Biochemist: The target is a PUA-like domain-containing protein from Pezizomycotina: MEKSTSHIFMSIKPEHIQNIASRSKNHEYRTYLLPPTITHIWFYTTSPIKRIEYVARISPGKVPGEVSDDGGIGNAEFNAGLKQSKYGYEILVLWKLKMSVSLEMALVEGFLKGAPQKYCWVSSDFLQRFRLDGQDLVFSVDG

The starting design is a 64-residue minibinder: DEEEELAYNLLYKRAVELMKEQGLDFKAAFAQAVKQMGMQLDPPEYDDLADILEDNYEAEMRFQ

The predicted pose of the binder on its target:
Amino acid sequence: MEKSTSHIFMSIKPEHIQNIASRSKNHEYRTYLLPPTITHIWFYTTSPIKRIEYVARISPGKVPGEVSDDGGIGNAEFNAGLKQSKYGYEILVLWKLKMSVSLEMALVEGFLKGAPQKYCWVSSDFLQRFRLDGQDLVFSVDG
Amino acid sequence: DEEEELAYNLLYKRAVELMKEQGLDFKAAFAQAVKQMGMQLDPPEYDDLADILEDNYEAEMRFQ
């Protein structure tokens, strides 16, 4: 099975992805450094949603002090070293999938082996079926 | 990480066993499994993993 080197799946809580979509949250924080080839995250939203609903283009990982001090949720805490997360990823562009993908469908189709525990690589087959240029733009920080 | 993924899969299996043996709901079984296996999870990782594994449990039950 061919895998992308730039697209991953990652789990996220409903509150966090909604805050990203509303732009009150502009960084996603994790304890691990993503390989620098990763440019896009297809977010699996956990219970009660249990669907892949959004895809984001992200910055490389940032360490405390590199995240904008603009009032975004979590930014000040991260820069002050108060979060346990070691890396922040800015959400540069967000799209909403026209046809969200349930966990059950992802399992049946072999896109996932389970809800992502950290991250896993997106297959070429998934990217052909869910083309990024066919999804609905929610926002882009550069225009 | 393959080692971390294996550990989480074993944690999942133990939690499901505890649900069957003791009649616990998933979150209670997960908490007991973490304790029994001596796993040290940072609080954010614990909360995220609990939700993730519960989603997998519920999906698995729908396809049995």

How does it sit on the target?

Structural biologist: Mostly along its third helix. All the structures and binding effects I describe are computed, not measured. Binder Ile52 rests against target Ser11, Ala115, Pro116 and Gln117, while binder Asp55 and Asn56 supply hydrogen bonds. Salt bridges join binder Asp48 and Asp51 to target Lys13, Glu58 to target Lys50, and Arg62 to target Glu104. From the first helix, Glu4 and Tyr8 reach target Lys118 and Gln117. This design is our first reference, meaning the best so far, on which each step builds.

Biochemist: Should I expect D48Q to boost binding?

Structural biologist: No, expect essentially no change. Binder Asp48 forms a salt bridge with target Lys13, whereas the neutral glutamine hydrogen-bonds to the backbone of target Ser11. One polar contact seems to compensate for the other, and the reference stays.

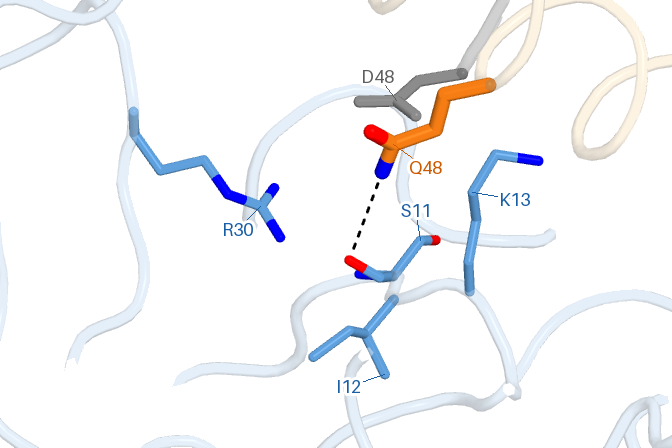
D48Q near target Ser11, Ile12, Lys13 and Arg30, with the old side chain gray, the new one orange and target residues blue. Dashes in these pictures mark polar contacts in a single prediction; the description keeps to bonds found in a majority of the models.

Biochemist: Is the D55G+R62K variant a poorer binder than the reference?

Structural biologist: Yes, it is predicted to be poorer. Binder Asp55 hydrogen-bonds to target Tyr44 and the Ser47 backbone, and binder Arg62 pairs with target Glu104. The variant cannot be placed reliably. Lysine keeps the charge, whereas glycine removes a side chain and loosens helices, so I suspect D55G, though neither substitution is tested alone.

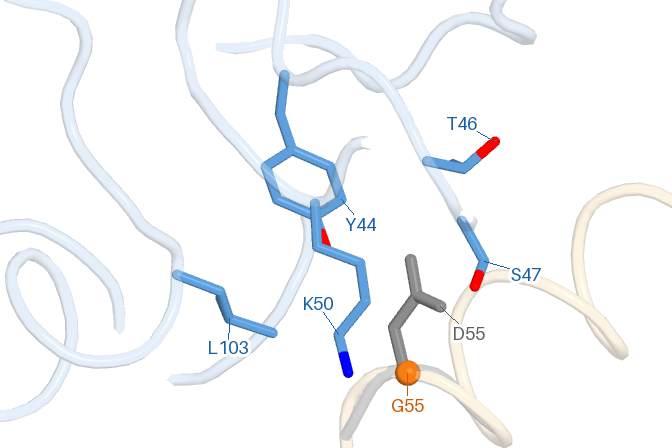
D55G, overlaid on the earlier pose, with target Tyr44, Ser47 and Lys50.

Biochemist: Does I52N help or hurt?

Structural biologist: Neither, by the prediction. Binder Ile52 makes nonpolar contacts, while asparagine hydrogen-bonds to target Ser11, Gln117 and the Pro116 backbone. The site apparently accepts a polar group, with the new bonds perhaps just repaying the cost of shedding water. Isoleucine remains in the reference.

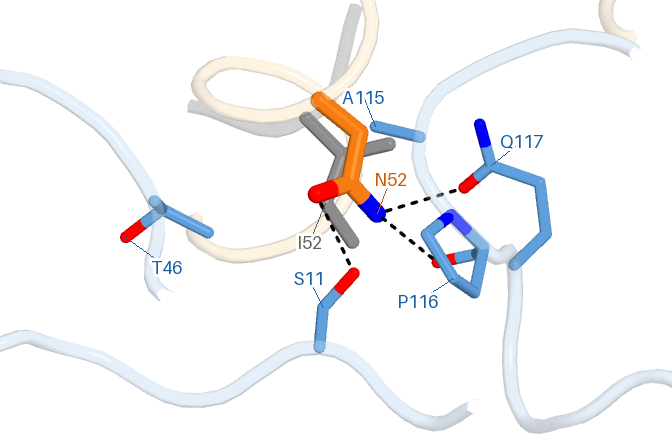
I52N with target Ser11, Ala115, Pro116 and Gln117.

Biochemist: Should I expect I52Q+D55L to strengthen binding?

Structural biologist: No, expect a decline. No dependable bound structure emerges, so I can only reason from the old contacts. Leucine cannot reproduce binder Asp55's hydrogen bonds to target Tyr44 and Ser47, and glutamine may be too long for the space beside target Ser11. Either could be responsible.

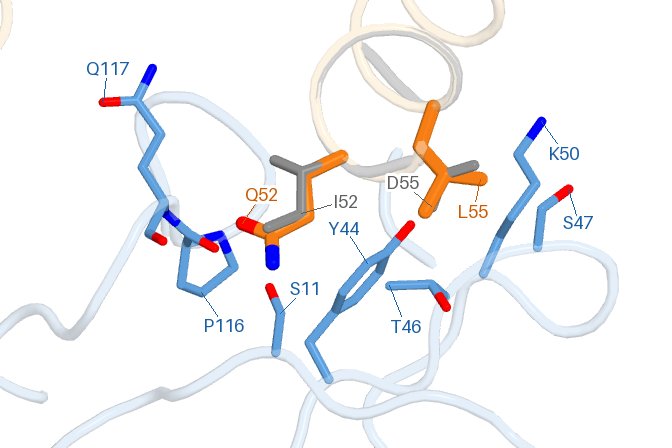
I52Q+D55L, overlaid on the earlier pose, with target Ser11, Tyr44, Ser47 and Gln117.

Biochemist: Is E58G+A59G a poorer binder than the reference?

Structural biologist: Yes, its computed binding is weaker. In the reference, binder Glu58 pairs with target Lys50 and binder Ala59 touches target Leu103. The variant's placement is uncertain, but adjacent glycines remove both side chains and probably destabilize the helix that carries most of the interface.

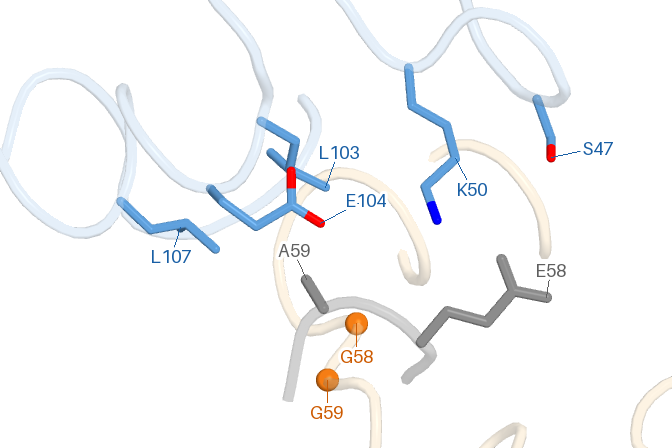
E58G+A59G, overlaid on the earlier pose, with target Lys50, Leu103 and Glu104.

Biochemist: Does F63M help or hurt?

Structural biologist: It helps predicted binding. Binder Phe63 lies against target Glu104 and Val108; methionine meets target Leu107 instead, and binder Ala59 gains contact with target Glu104. A flexible hydrophobic chain may fit this target helix better than a rigid ring. F63M joins the reference.

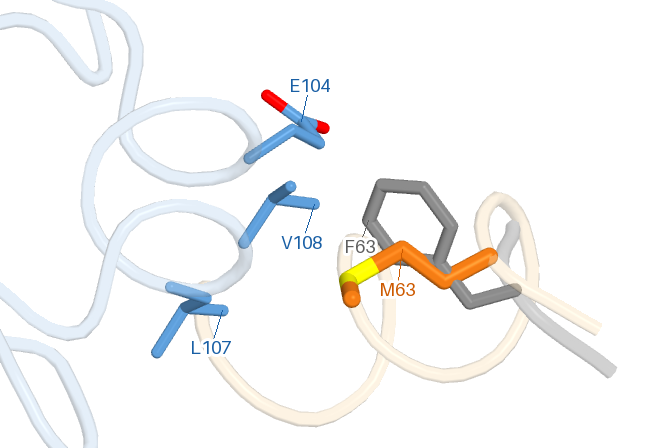
F63M with target Glu104, Leu107 and Val108.

Biochemist: Should I expect a boost from L49N?

Structural biologist: No, a decline is likely. Binder Leu49 only grazes target Gln117, and the variant has no trustworthy placement, so the contacts do not explain this. Asparagine is a poorer helix former and might weaken the binder's own fold.

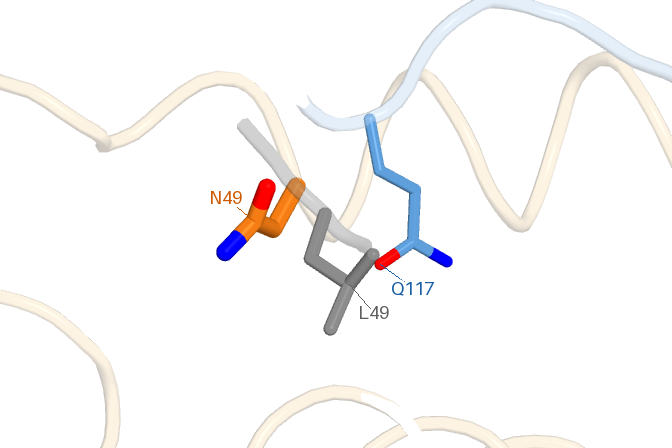
L49N beside target Gln117.

Biochemist: Is the D42E variant a poorer binder than the reference?

Structural biologist: No, it is modelled as equivalent. Asp42, in a binder loop, leans on target Gln84, which the longer glutamate hardly brushes. Binder Asp55 also gains packing against target Tyr44. The charge is preserved and the shifts appear minor, so the reference keeps aspartate.

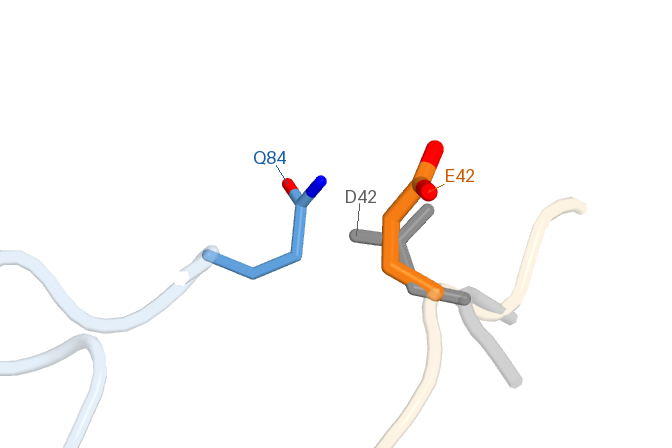
D42E beside target Gln84.

Biochemist: Does D48Q+N56W help or hurt?

Structural biologist: It hurts predicted binding badly, leaving no reliable bound arrangement. The substitutions remove binder Asp48's charge beside target Lys13 and binder Asn56's amide, which bonds to the target Ala115 backbone. D48Q alone is neutral in the starting design, which casts suspicion on the bulky tryptophan or the combination.

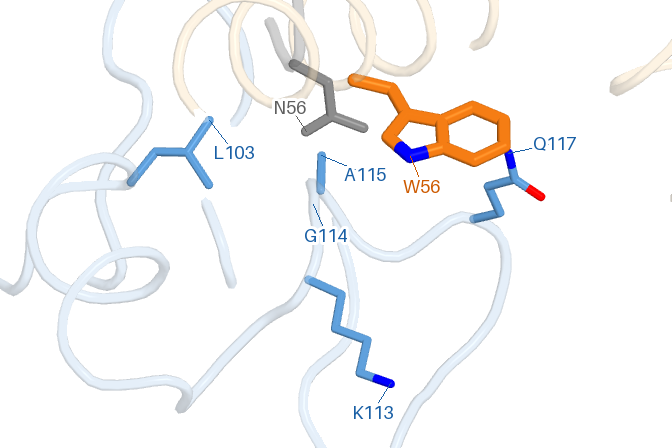
N56W with target Leu103, Lys113, Gly114 and Ala115.

Biochemist: Should I expect I52S+N56W to boost binding?

Structural biologist: No, expect it to weaken. Binder Ser52 hydrogen-bonds to target Ser11, and binder Trp56 spreads over target Leu103, Leu107, Leu112 and Gly114 through Pro116. Other contacts appear too, but the hydrogen bond from position 56 to the target Ala115 backbone is gone. I infer that broader packing need not repay a well-placed polar bond, though the two substitutions are entangled.

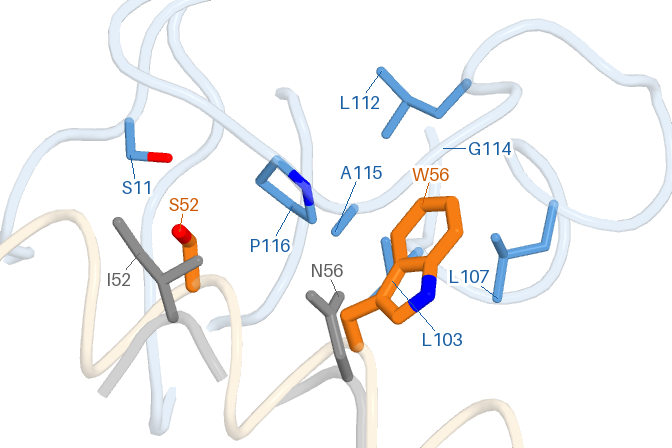
I52S+N56W with target Ser11, Leu103, Leu107, Leu112 and Ala115.

Biochemist: Is N56Q+A59E a poorer binder than the reference?

Structural biologist: Yes, far poorer in the prediction, with no settled position on the target. Glutamine lengthens the binder side chain that bonds to target Ala115. Glutamate puts a negative charge where binder Ala59 touches target Leu103 and Glu104, one hydrophobic and the other acidic. That mismatch is plausible, but this pair cannot establish it.

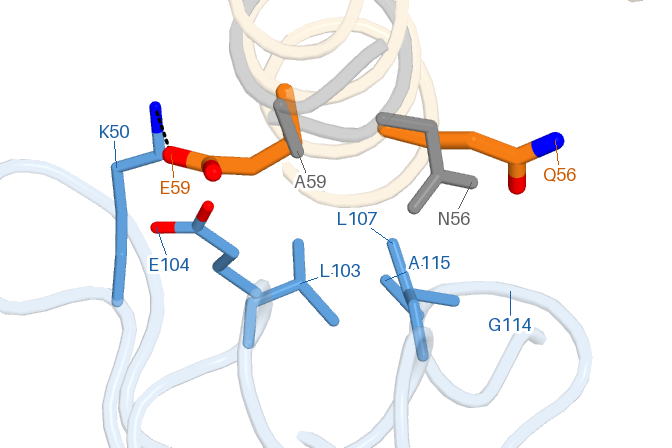
N56Q+A59E with target Leu103, Glu104, Gly114 and Ala115.

Biochemist: Does E4W+I52S help or hurt?

Structural biologist: It helps greatly, according to the prediction. Binder Trp4 gives up glutamate's salt bridge to target Lys118 but lays its ring against Lys118 and Tyr119. Binder Ser52 trades some of isoleucine's packing for hydrogen bonds to target Ser11 and the Pro116 backbone. Binder Glu5 and Glu45 gain salt bridges to target Lys113 and Lys118, while binder Asp48 loses its bridge to Lys13. The credit cannot be divided, and both substitutions join F63M in the reference.

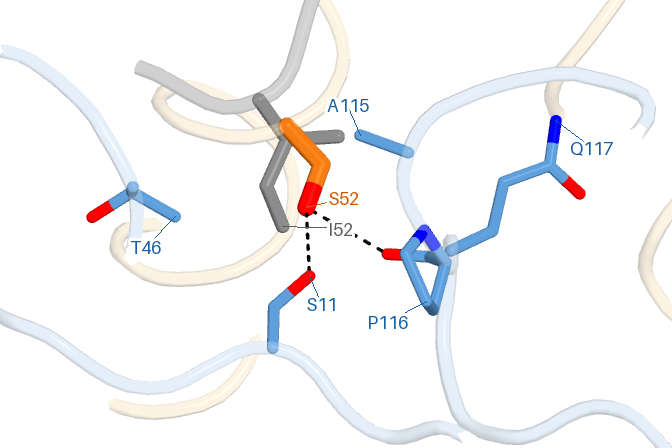
I52S with target Ser11, Ala115, Pro116 and Gln117.

Biochemist: Should I expect P44F+S52N to improve binding?

Structural biologist: No, expect a steep decline. Binder Pro44 rests on target Gln84, whereas phenylalanine finds no lasting partner. Binder Asn52 keeps the bond to the target Pro116 backbone but loses the one to Ser11. Binder Trp4 also shifts from target Tyr119 to Gln117, and binder Asn9 loses its bond to Gln117. Either substitution might drive this rearrangement.

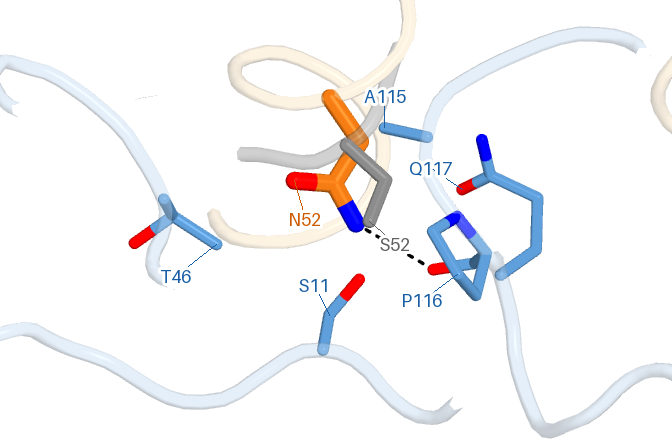
S52N with target Ser11, Ala115, Pro116 and Gln117.

Biochemist: Is the S52F variant a poorer binder than the reference?

Structural biologist: Yes, it is predicted to be much poorer, and it cannot be positioned with confidence. Phenylalanine lacks the hydroxyl that links binder Ser52 to target Ser11 and Pro116. Its ring is probably also too big for a site that accommodates isoleucine.

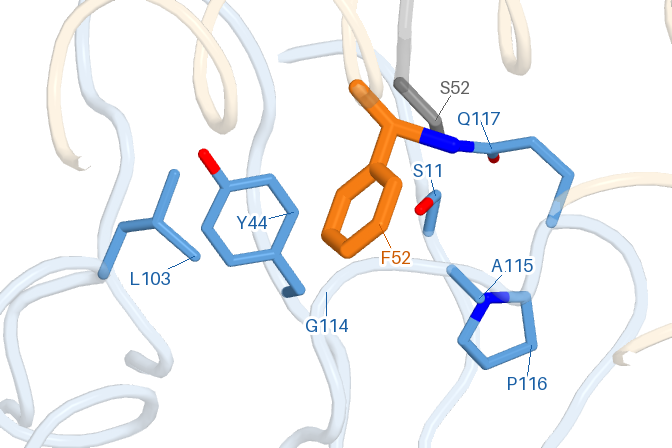
S52F with target Ser11, Tyr44, Ala115 and Pro116.

Biochemist: Does P44V+S52F help or hurt?

Structural biologist: It hurts computed binding severely, again without a credible bound structure. Valine replaces the binder proline that touches target Gln84 near the start of the third helix. Since S52F alone produces a large predicted loss, this says little about valine.

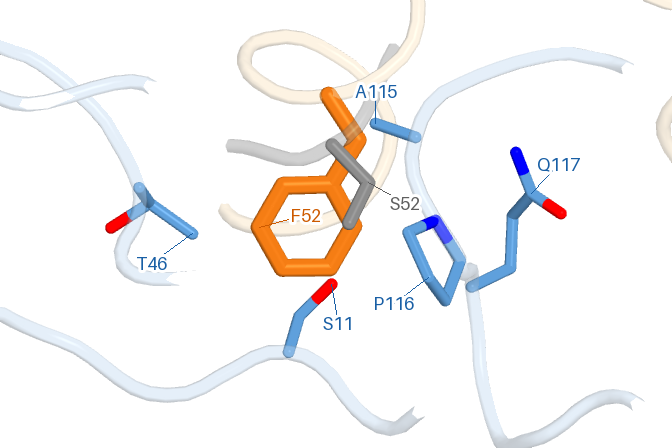
S52F with target Ser11, Thr46, Pro116 and Gln117.

Biochemist: Should I expect N56Q+A59L to boost binding?

Structural biologist: No, expect about the same. Binder Gln56 preserves the bond to the target Ala115 backbone, and binder Leu59 reaches beyond target Leu103 to Glu104 and Leu107. Meanwhile, binder Ser52 loses contact with target Ala115, and binder Met63 with Glu104. The reference stands. Glutamine's acceptance here suggests that glutamate is the trouble in N56Q+A59E, although the backgrounds differ.

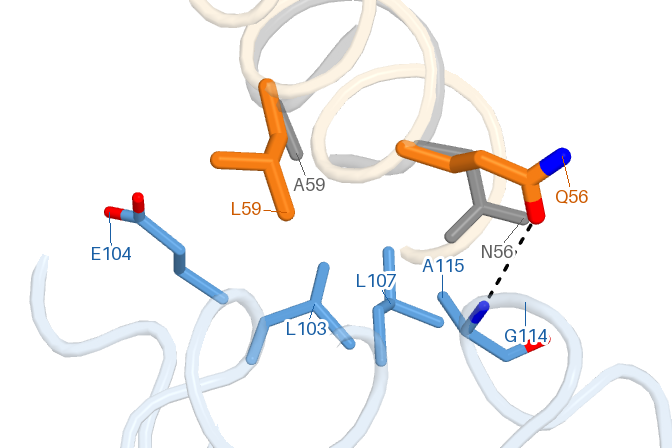
N56Q+A59L with target Leu103, Glu104, Leu107 and Ala115.

Biochemist: Is S52T a poorer binder than the reference?

Structural biologist: Yes, far poorer as modelled. Threonine keeps a hydroxyl, but it bonds to target Gln117 instead of Ser11 and Pro116. In the binder's first helix, Trp4 leaves target Tyr119 for Gln117, Glu5 loses target Lys113, and Asn9 loses its bond to target Gln117. The extra methyl group may redirect the hydroxyl and nudge the whole binder.

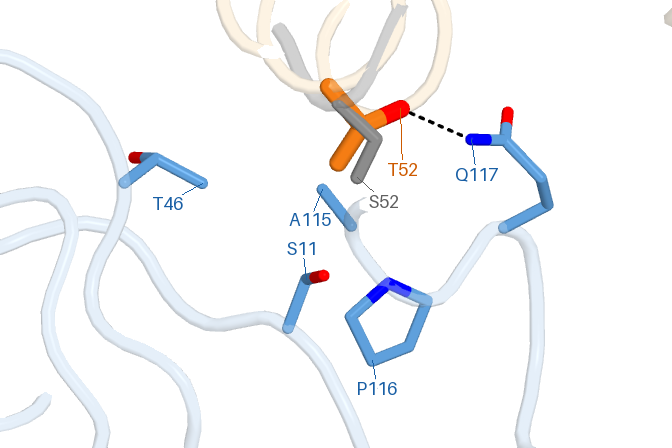
S52T with target Ser11, Ala115, Pro116 and Gln117.

Biochemist: Does E5D+N56A help or hurt?

Structural biologist: It is expected to hurt greatly, and the variant's placement is unresolved. Aspartate may be too short to keep binder Glu5's salt bridge with target Lys113, and alanine cannot make binder Asn56's side-chain bond to the target Ala115 backbone. Their effects cannot be separated.

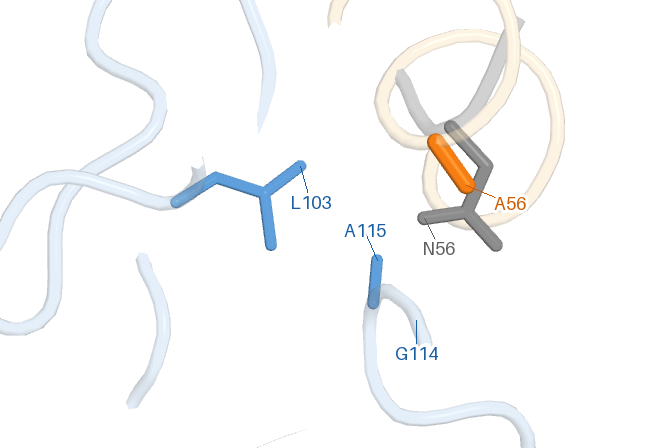
N56A with target Leu103, Gly114 and Ala115.

Biochemist: Which design comes out best overall?

Structural biologist: The one carrying E4W+I52S+F63M, which has a confidently modelled interface and is predicted to bind far better than the start: DEEWELAYNLLYKRAVELMKEQGLDFKAAFAQAVKQMGMQLDPPEYDDLADSLEDNYEAEMRMQ

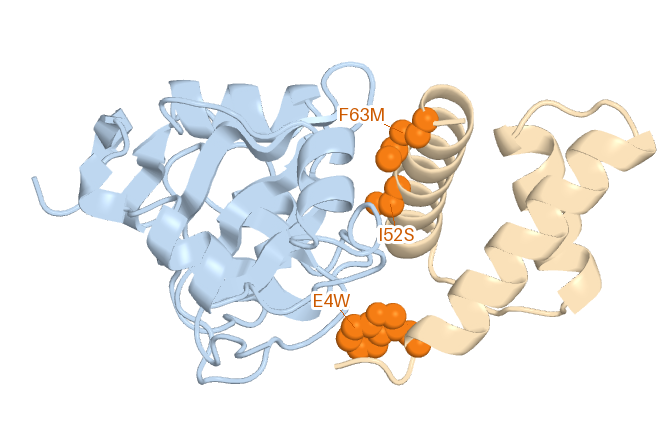
The final complex, with the target pale blue, the binder pale orange and the side chains that differ from the start as orange spheres.

Biochemist: What does this target want from a binder?

Structural biologist: The predictions favor a helix with a closely fitted polar center. Binder Ser52 bonds to target Ser11 and Pro116, Asp55 to target Tyr44 and Ser47, and an amide at 56 to the target Ala115 backbone. Hydrophobic contacts flank that center: tryptophan at binder position 4, favored together with Ser52, on target Lys118 and Tyr119, then alanine or leucine at 59 and methionine at 63 on the target helix. Around these, binder Glu5, Glu45, Asp48, Asp51 and Glu58 meet target Lys113, Lys118, Arg30, Lys13 and Lys50 respectively, and binder Arg62 meets target Glu104.

The predictions disfavor replacing binder Ser52 with phenylalanine or even threonine, and Leu49 with asparagine. With less certainty, because the evidence comes from pairs, they also argue against glycines in the binding helix, losing Asp55, tryptophan or alanine at 56, and a negative charge at 59.